# Fitting an antibody to the side of YgiN

The target is YgiN, a quinol monooxygenase from Gallaecimonas pentaromativorans. The site lies toward the end of its sequence, where a helical stretch runs beside a strand and mixes hydrophobic side chains with exposed polar ones.

Target sequence: MHEELAVVATIVAEQGFEAEVLAALKAVELKTQDEDGCLYYHLYRDSADSTRLVMLERWRDQAALDAHIAAAPFQALAQALEGKAQLQVTTLSREP

The binder is an antibody Fv, made of heavy (HC) and light (LC) variable domains.

Starting design: VH: DVQLQESGPGLVKPSQSLSLTCSVTGYSIDSFHFWNWIRQFPGNKLEWMGYIFVRDYTYYNPSLKNRVSITRDTSKNQFFLKLNSVTAEDTARYYCTRLAGGFAYWGQGTLVTVSA VL: DIVMTQSQKFMSTSVGDRVSITCKASQNIDSYVAWYQQKPGQSPKLLIYSASTRHTGVPDRFTGSGSGTDFTLTINNMKSEDLADYFCQQTYIAPYTFGAGTKLELK

Computed backbone of the complex, before any changes:
């Protein structure tokens, strides 16, 4: 059986793009709620560092995450963030 | 100014592997973008093959049934296509491209002929 | 896979004409369609994405329209340099699939 995946995506907007980056992240957050295999997808702000945004995600399996990344909402986010944000993405398996 | 250029052998024998390089200038491939391979068959049919993304994340067209792998070398700003167990049906012009809303940046393409 | 159907493989036209090329998706893909122009010996060139948004540098005579399953690329005031193959593509979900193409020819 395939295992659930967690994803932590950390986003820091380049100077001057903060509002635009936030808006793009909120748009993908909304659209992703309806995707098959999306168990959790919510945007957070680091309470200790207000410049850092984090998308916390849970996916049913690798196929669900693959479909999300290949789907139009995520592709639109990638285009909107081009040259405007620094991103770090970590995919996690639950420690048994 | 983003430019992509394909390179590799133009002739491959059946059952062997096809290997191509995409050299990218004007933009780092270690970025939040999808770096793709698309091929065009005789008769002009276009087929998306797959992409590589950050942290070497890949996604492949299921029609290629595990024959395809895409890798990258960020120190050389290059990404690579490997297609295993080729047949004459894999004869095509191979393009590397970047996805951004649509496929706006294409290499010139390289013709690969699979023939004995 | 989502099938993109361009029902006309060839279209005869004249300079100055208004030309409409159609593309039908096998399922609802909202507005996630791109259009490409390809001339002999060249790579495809992006014309339109998101059904109706012109890519930078594309002349105003190219317009895209449609949503759901039916999409149209329109060339107003056709010019000789517009003689080419035209492809639609869905960008809704991978595998990103293309239509078979429509070739514009002079009458």
């Amino acid at each position: 059986m395939h295992e659930e995946l967690a994803v932590v995506a950390t986003i820091v907007a380049e100077q001057g793009f903060e509002a635009e980056v936030l808006a793009a992240l909120k748009a993908v957050e909304l659209k992703t709620q309806d995707e098959d295999g999306c168990l959790y997808y919510h945007l957070y702000r680091d309470s200790a560092d207000s410049t850092r945004l984090v998308m916390l995600e849970r996916w049913r399996d690798q196929a669900a995450l693959d479909a999300h990344i290949a789907a139009a909402p995520f592709q639109a986010l990638a285009q909107a963030l081009e040259g405007k944000a620094q991103l770090q993405v970590t995919t996690l398996s639950r420690e048994p | 100014d983003v430019q992509l250029q394909e390179s590799g052998p133009g002739l491959v024998k059946p059952s062997q592997s096809l290997s191509l390089t995409c050299s990218v200038t004007g933009y780092s491939i270690d970025s939040f973008h999808f770096w793709n391979w698309i091929r065009q068959f005789p008769g002009n049919k276009l087929e998306w093959m797959g992409y590589i993304f950050v942290r070497d994340y890949t996604y492949y067209n299921p029609s290629l049934k595990n024959r395809v792998s895409i890798t990258r070398d960020t120190s050389k700003n290059q990404f690579f296509l490997k297609l295993n167990s080729v047949t004459a049906e894999d004869t095509a012009r191979y393009y590397c491209t970047r996805l951004a809303g649509g496929f706006a940046y294409w290499g010139q393409g390289t013709l690969v002929t699979v023939s004995a | 896979d989502i099938v993109m159907t361009q029902s006309q493989k060839f279209m005869s036209t004249s300079v100055g004409d208004r030309v409409s090329i159609t593309c039908k998706a096998s399922q609802n893909i909202d507005s996630y369609v791109a259009w490409y122009q390809q001339k002999p010996g060249q790579s495809p060139k992006l014309l339109i994405y998101s059904a109706s948004t012109r890519h930078t540098g594309v002349p105003d005579r190219f317009t895209g329209s449609g949503s759901g399953t039916d999409f149209t690329l329109t060339i107003n005031n056709m010019k000789s340099e517009d003689l080419a193959d035209y492809f639609c593509q869905q960008t809704y979900i991978a595998p990103y699939t293309f239509g078979a193409g429509t070739k514009l020819e002079l009458k």

Numbering runs sequentially along each chain, without an antibody scheme. Binder residues are labelled HC or LC, and unlabelled residues belong to the target. All structures and binding outcomes here are computed predictions, not experimental measurements. Each mutant is built on the current lead and compared with it.

## Heavy-chain loops and the light-chain edge

The first mutant combines Y to R at HC position 27 with A to T at LC position 94, and it scores far below the starting design. The original residues only graze E82 and A70, respectively. Arginine might seem a natural partner for a glutamate, but the mutant has no reliable pose in which to check that.

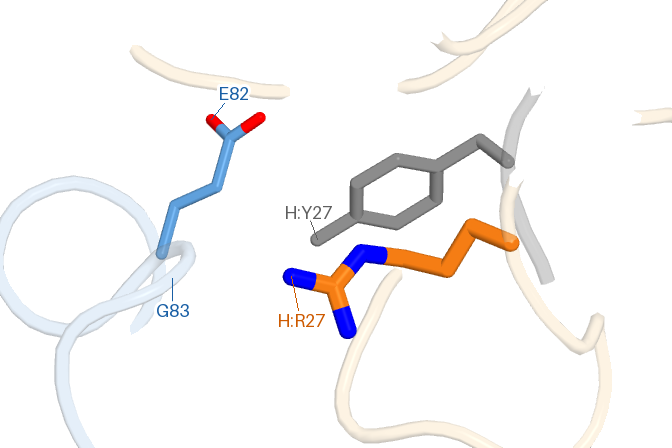
Y to R at HC position 27 near target E82 and G83, with the old side chain gray, the new one orange and target residues blue. Each close-up shows one of several predicted models, with close polar atoms joined by dashes; the text counts only contacts that most of the models share.

Changing F to L at HC position 32 and G to L at HC position 101 is computed to be strongly favorable. HC L32 keeps the phenylalanine's contacts with A78, L81 and L87, and adds packing and a backbone hydrogen bond with E82. HC L101 trades glycine's backbone hydrogen bond to Q79 for packing against that residue. Covering more surface plausibly helps, though the credit cannot be divided. This mutant becomes the current lead.

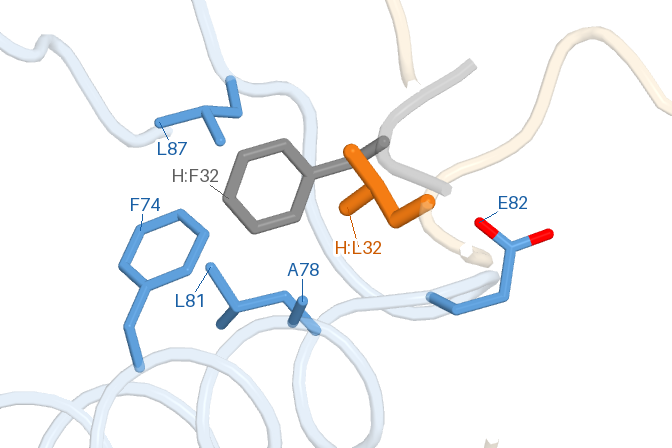
F to L at HC position 32, among target F74, A78, L81, E82 and L87.

With L to H at HC position 99 and Y to I at LC position 92, the design ranks about the same and is not kept. The histidine hydrogen-bonds to Q75, which the leucine hardly reached. LC position 92 still bonds to A72 backbone to backbone, an interaction that needs no particular side chain.

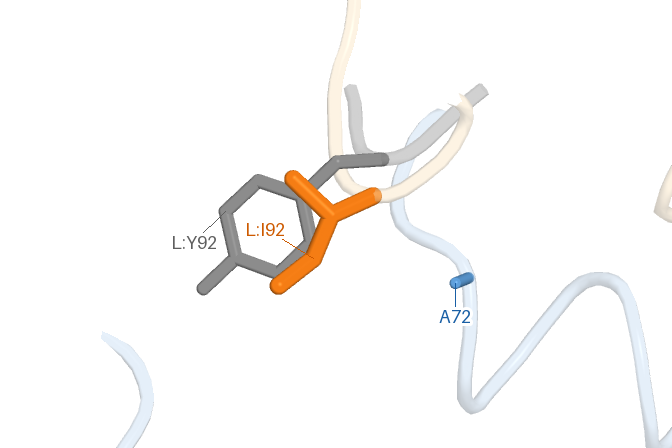
Y to I at LC position 92, beside target A72.

Pairing Y to K at HC position 51 with A to V at LC position 94 is heavily disfavored by the calculation. HC Y51 had rested against A70, with LC A94 just brushing it, and the mutant cannot be placed with confidence. Both substitutions tried at LC position 94 are branched, so space may be tight there, but neither comes alone.

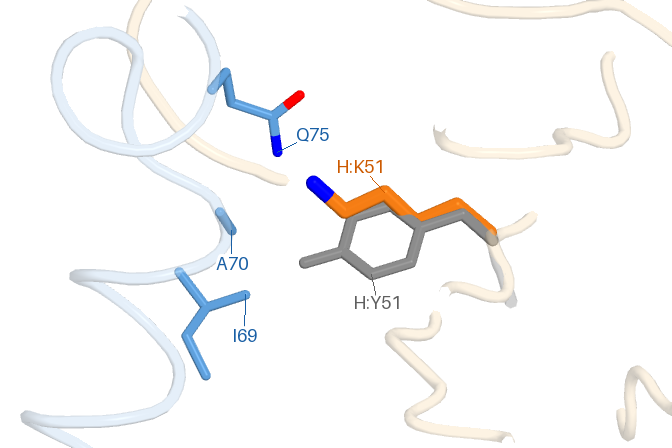
Y to K at HC position 51, laid onto the earlier design's pose near target I69, A70 and Q75.

## The hydrophobic patch and its borders

F to Y at HC position 53, together with Y to L at LC position 32, ranks much lower. The new tyrosine keeps F74 and adds I69, while LC position 32 shifts from A72 to A76. Other contacts appear, including a hydrogen bond from HC Y57 to T91, but HC Y27 loses E82 and HC L32 loses A78. The binder seems to settle differently, perhaps because a hydroxyl fits poorly among these nonpolar residues.

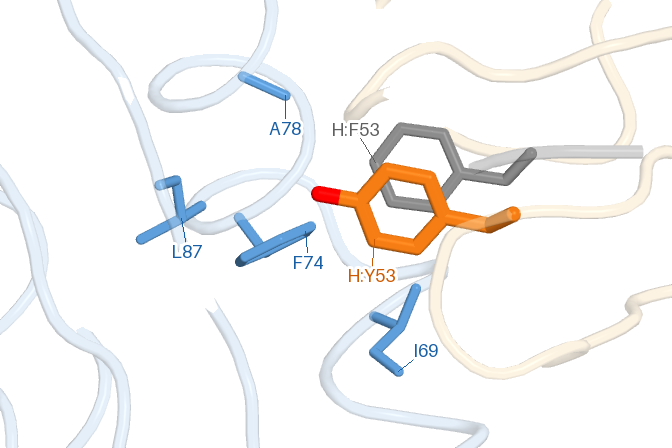
F to Y at HC position 53, with target I69, F74, A78 and L87.

The mutations L to H at HC position 32 and I to L at LC position 93 are expected to hurt badly. The histidine holds only L87, giving up A78, L81 and E82, whereas LC position 93 still lies against A71. That points toward the polar imidazole being a poor match for a largely hydrophobic patch.

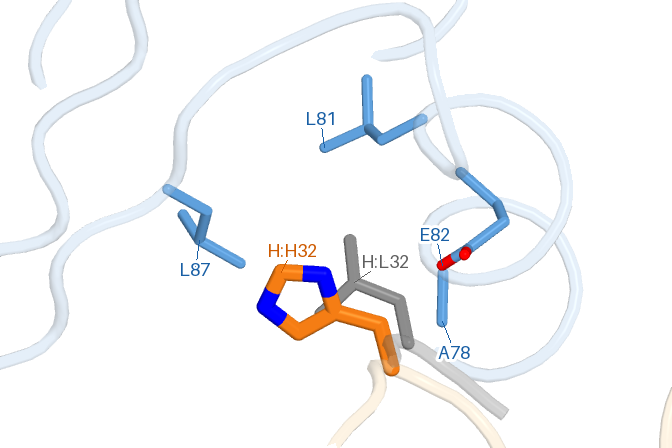
L to H at HC position 32, facing target A78, L81, E82 and L87.

A mutant with S to G at HC position 31 and Y to F at LC position 92 scores below the current lead. The first position remains at the fringe of E82, and the second keeps its backbone bond to A72. The contacts do not explain the drop.

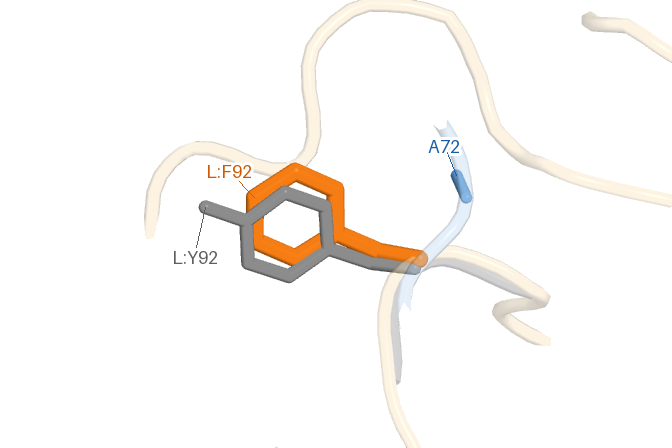
Y to F at LC position 92, next to target A72.

## CDR-H2 along the helix and strand

Y to I at HC position 57 plus G to S at HC position 102 is favored by the calculation, and both enter the current lead. Isoleucine keeps the packing on I69 but gives up the tyrosine's packing and hydrogen bond with D66. HC position 102 has no stable target contact either way. Meanwhile, HC Y51 gains a hydrogen bond to the A70 backbone, and HC R55 loses one to the V89 backbone. The smaller side chain may let the loop sit better on the helix.

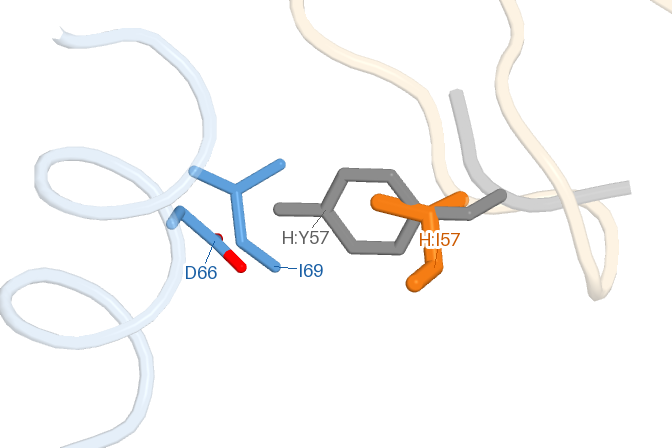
Y to I at HC position 57, near target D66 and I69.

Combining S to G at HC position 31 with Y to L at HC position 51 is computed to be very unfavorable. Leucine cannot make the hydrogen bond to A70 and scarcely reaches it. HC L32 also loses L87, although HC F53 picks up A78 and HC L99 picks up Q75. The glycine, still marginal to E82, appeared in an earlier lower-ranked mutant and may share the blame.

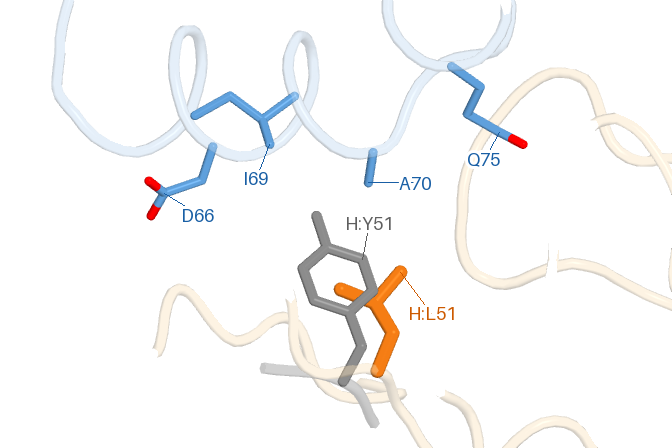
Y to L at HC position 51, with target D66, I69, A70 and Q75.

Y to S at HC position 51 and I to R at HC position 57 together score far below the current lead. Serine has no lasting contact with the target. Arginine leaves I69 to pack on Q62 and form a salt bridge with D66. HC F34 and HC L99 gain some packing, but HC L32 loses L81 and E82. An exposed salt bridge apparently cannot offset these losses. All replacements of HC Y51 have ranked poorly, suggesting that its long ring and hydroxyl matter.

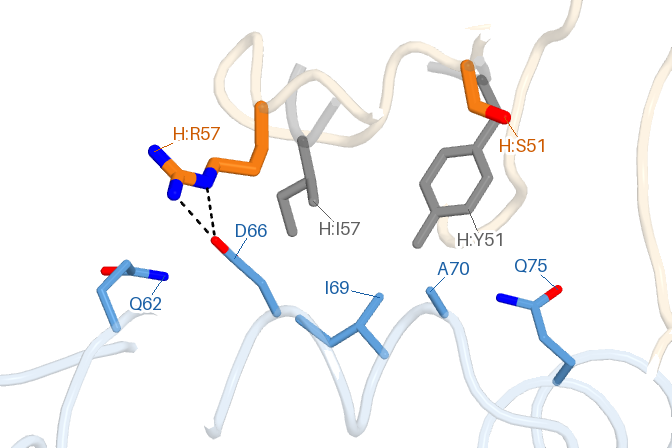
Y to S at HC position 51 and I to R at HC position 57, with target Q62, D66, I69, A70 and Q75.

Next, S to M at HC position 31 with R to K at HC position 55 ranks much lower. Methionine packs against E82, which serine only skimmed, but lysine nearly loses the arginine's contact with V89. Charge is conserved, so arginine's reach and flat guanidinium group may be what counts, unless the methionine is itself disruptive.

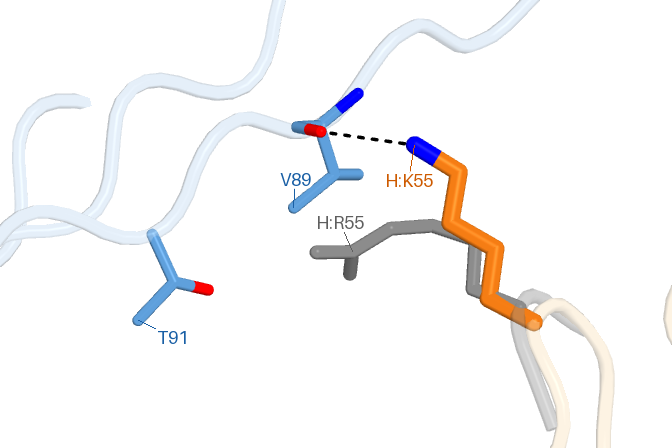
R to K at HC position 55, beside target V89 and T91.

## Around L87 and the neighboring helix

L to Y at HC position 32, paired with L to K at HC position 101, is expected to hurt. Tyrosine keeps A78, L81 and E82, and swaps packing on L87 for a hydrogen bond to its backbone. Lysine stays against Q79 and adds a backbone hydrogen bond to it, but loses the contact leucine had with A76. HC F53 also trades I69 for A78. Lost nonpolar packing may outweigh the added bonds.

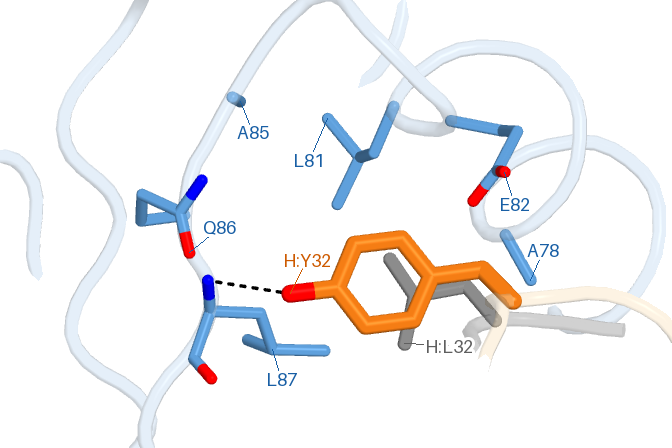
L to Y at HC position 32, with target A78, L81, E82 and L87.

The same L to Y at HC position 32, now with V to F at HC position 54, scores above the current lead and replaces it. Here tyrosine keeps all of leucine's contacts while bonding to the L87 backbone. HC F54 reaches L87, where valine made no stable contact, and HC F53 adds A78. Tyrosine is evidently tolerated, which makes the lysine the likelier culprit in the previous mutant.

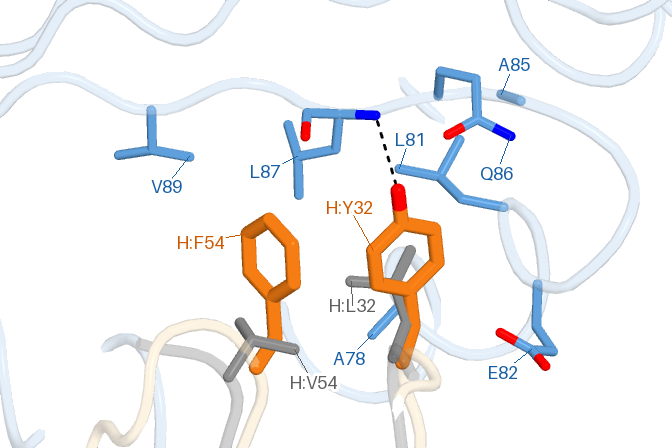
L to Y at HC position 32 and V to F at HC position 54, with target A78, L81, E82, L87 and V89.

Returning Y to L at HC position 32, alongside T to N at LC position 53, scores level with the current lead, which stays. The hydrogen bond to L87 disappears, but the packing remains and HC F54 extends to V89. LC position 53 stays clear of the target. This suggests that HC F54 contributed more to the preceding gain than the tyrosine did.

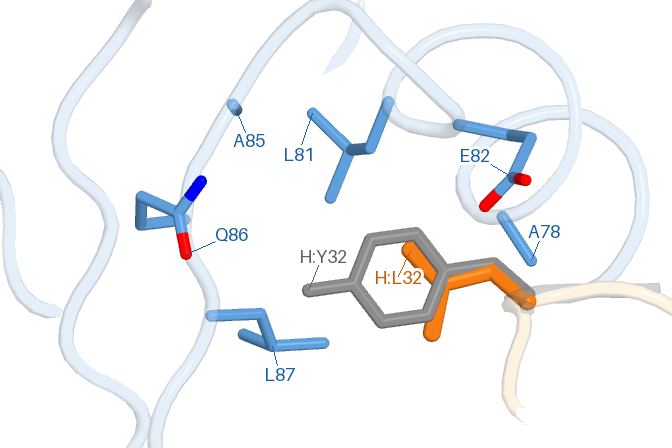
Y to L at HC position 32, near target A78, L81, E82 and L87.

Y to L at HC position 32 with Y to E at LC position 92 is also computed to be roughly neutral, and is set aside. Leucine again preserves the packing without the L87 bond, while HC F54 gains V89 and LC I93 gains A67. Even glutamate maintains the backbone link to A72.

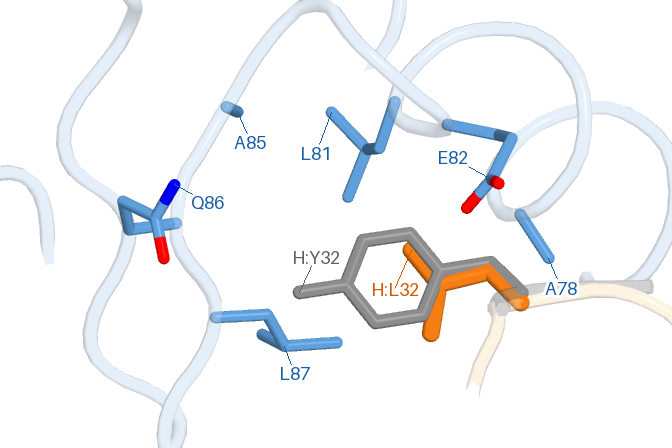
Y to L at HC position 32, with target A78, L81, E82 and L87 around it.

Y to F at HC position 32 and F to V at HC position 54 are together disfavored by the calculation. Phenylalanine retains the tyrosine's contacts except the L87 hydrogen bond, valine falls short of L87, and HC F53 loses A78. Since that bond seemed dispensable with leucine, the missing ring at HC position 54 is the more probable cause.

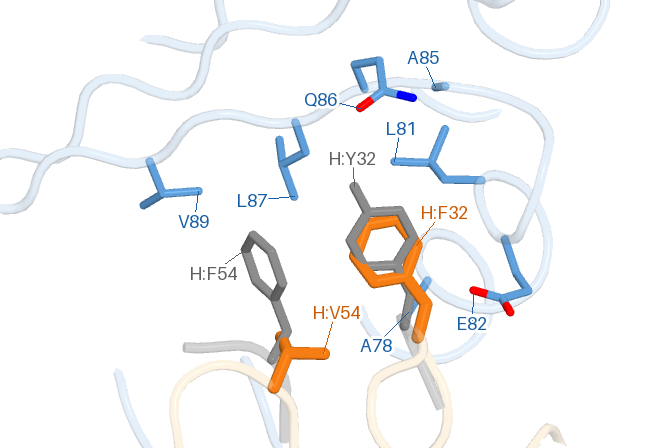
Y to F at HC position 32 and F to V at HC position 54, with target A78, L81, E82, L87 and V89.

Changing Y to H at HC position 59 and Y to G at LC position 96 ranks far lower. HC Y59 had packed against D66 and A70, while LC Y96 hydrogen-bonded to Q75 and the A70 backbone. No trustworthy pose emerges without them, so at least one probably helps anchor the helix.

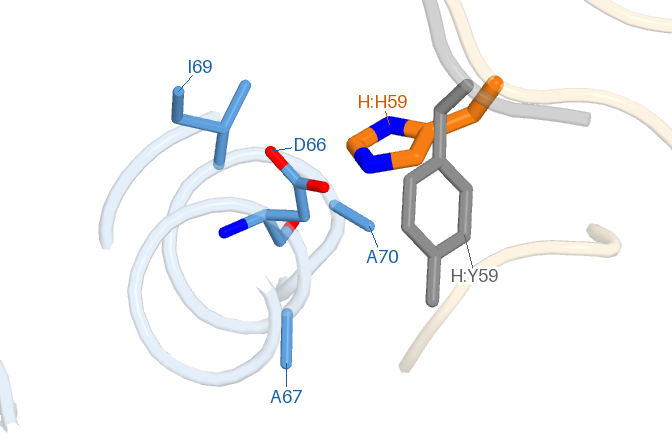
Y to H at HC position 59, near target D66, A67, I69 and A70.

## What the YgiN surface wants

The best design carries HC Y32, F54, I57, L101 and S102, with the light chain unchanged. It ranks far above the start and has a confidently predicted interface, though real binding is unknown.

Final design: VH: DVQLQESGPGLVKPSQSLSLTCSVTGYSIDSYHFWNWIRQFPGNKLEWMGYIFFRDITYYNPSLKNRVSITRDTSKNQFFLKLNSVTAEDTARYYCTRLALSFAYWGQGTLVTVSA VL: DIVMTQSQKFMSTSVGDRVSITCKASQNIDSYVAWYQQKPGQSPKLLIYSASTRHTGVPDRFTGSGSGTDFTLTINNMKSEDLADYFCQQTYIAPYTFGAGTKLELK

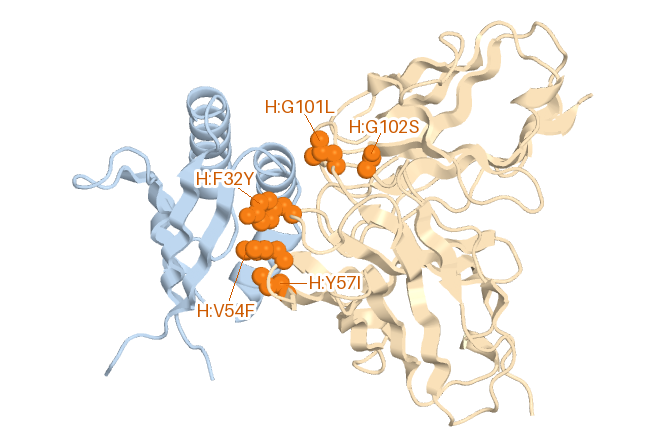
The final complex, with the target pale blue, the binder pale orange and side chains that differ from the start shown as orange spheres.

The predictions favor broad hydrophobic coverage of I69, F74, A78, L81 and L87. Leucine or tyrosine suits HC position 32, supported by phenylalanines at HC positions 34, 53 and 54. Aliphatic side chains fit HC position 57 against I69 and HC position 101 against A76 and Q79, while HC R55 reaches V89.

Around A70, they favor keeping HC Y51, HC Y59 and LC Y96, with a small residue at LC position 94. LC position 92 works through its backbone and appears fairly tolerant. Because the mutations come in pairs, these preferences remain inferences. The changes to avoid are histidine at HC position 32, removal of the tyrosines around A70, and trading nonpolar packing for a new charge.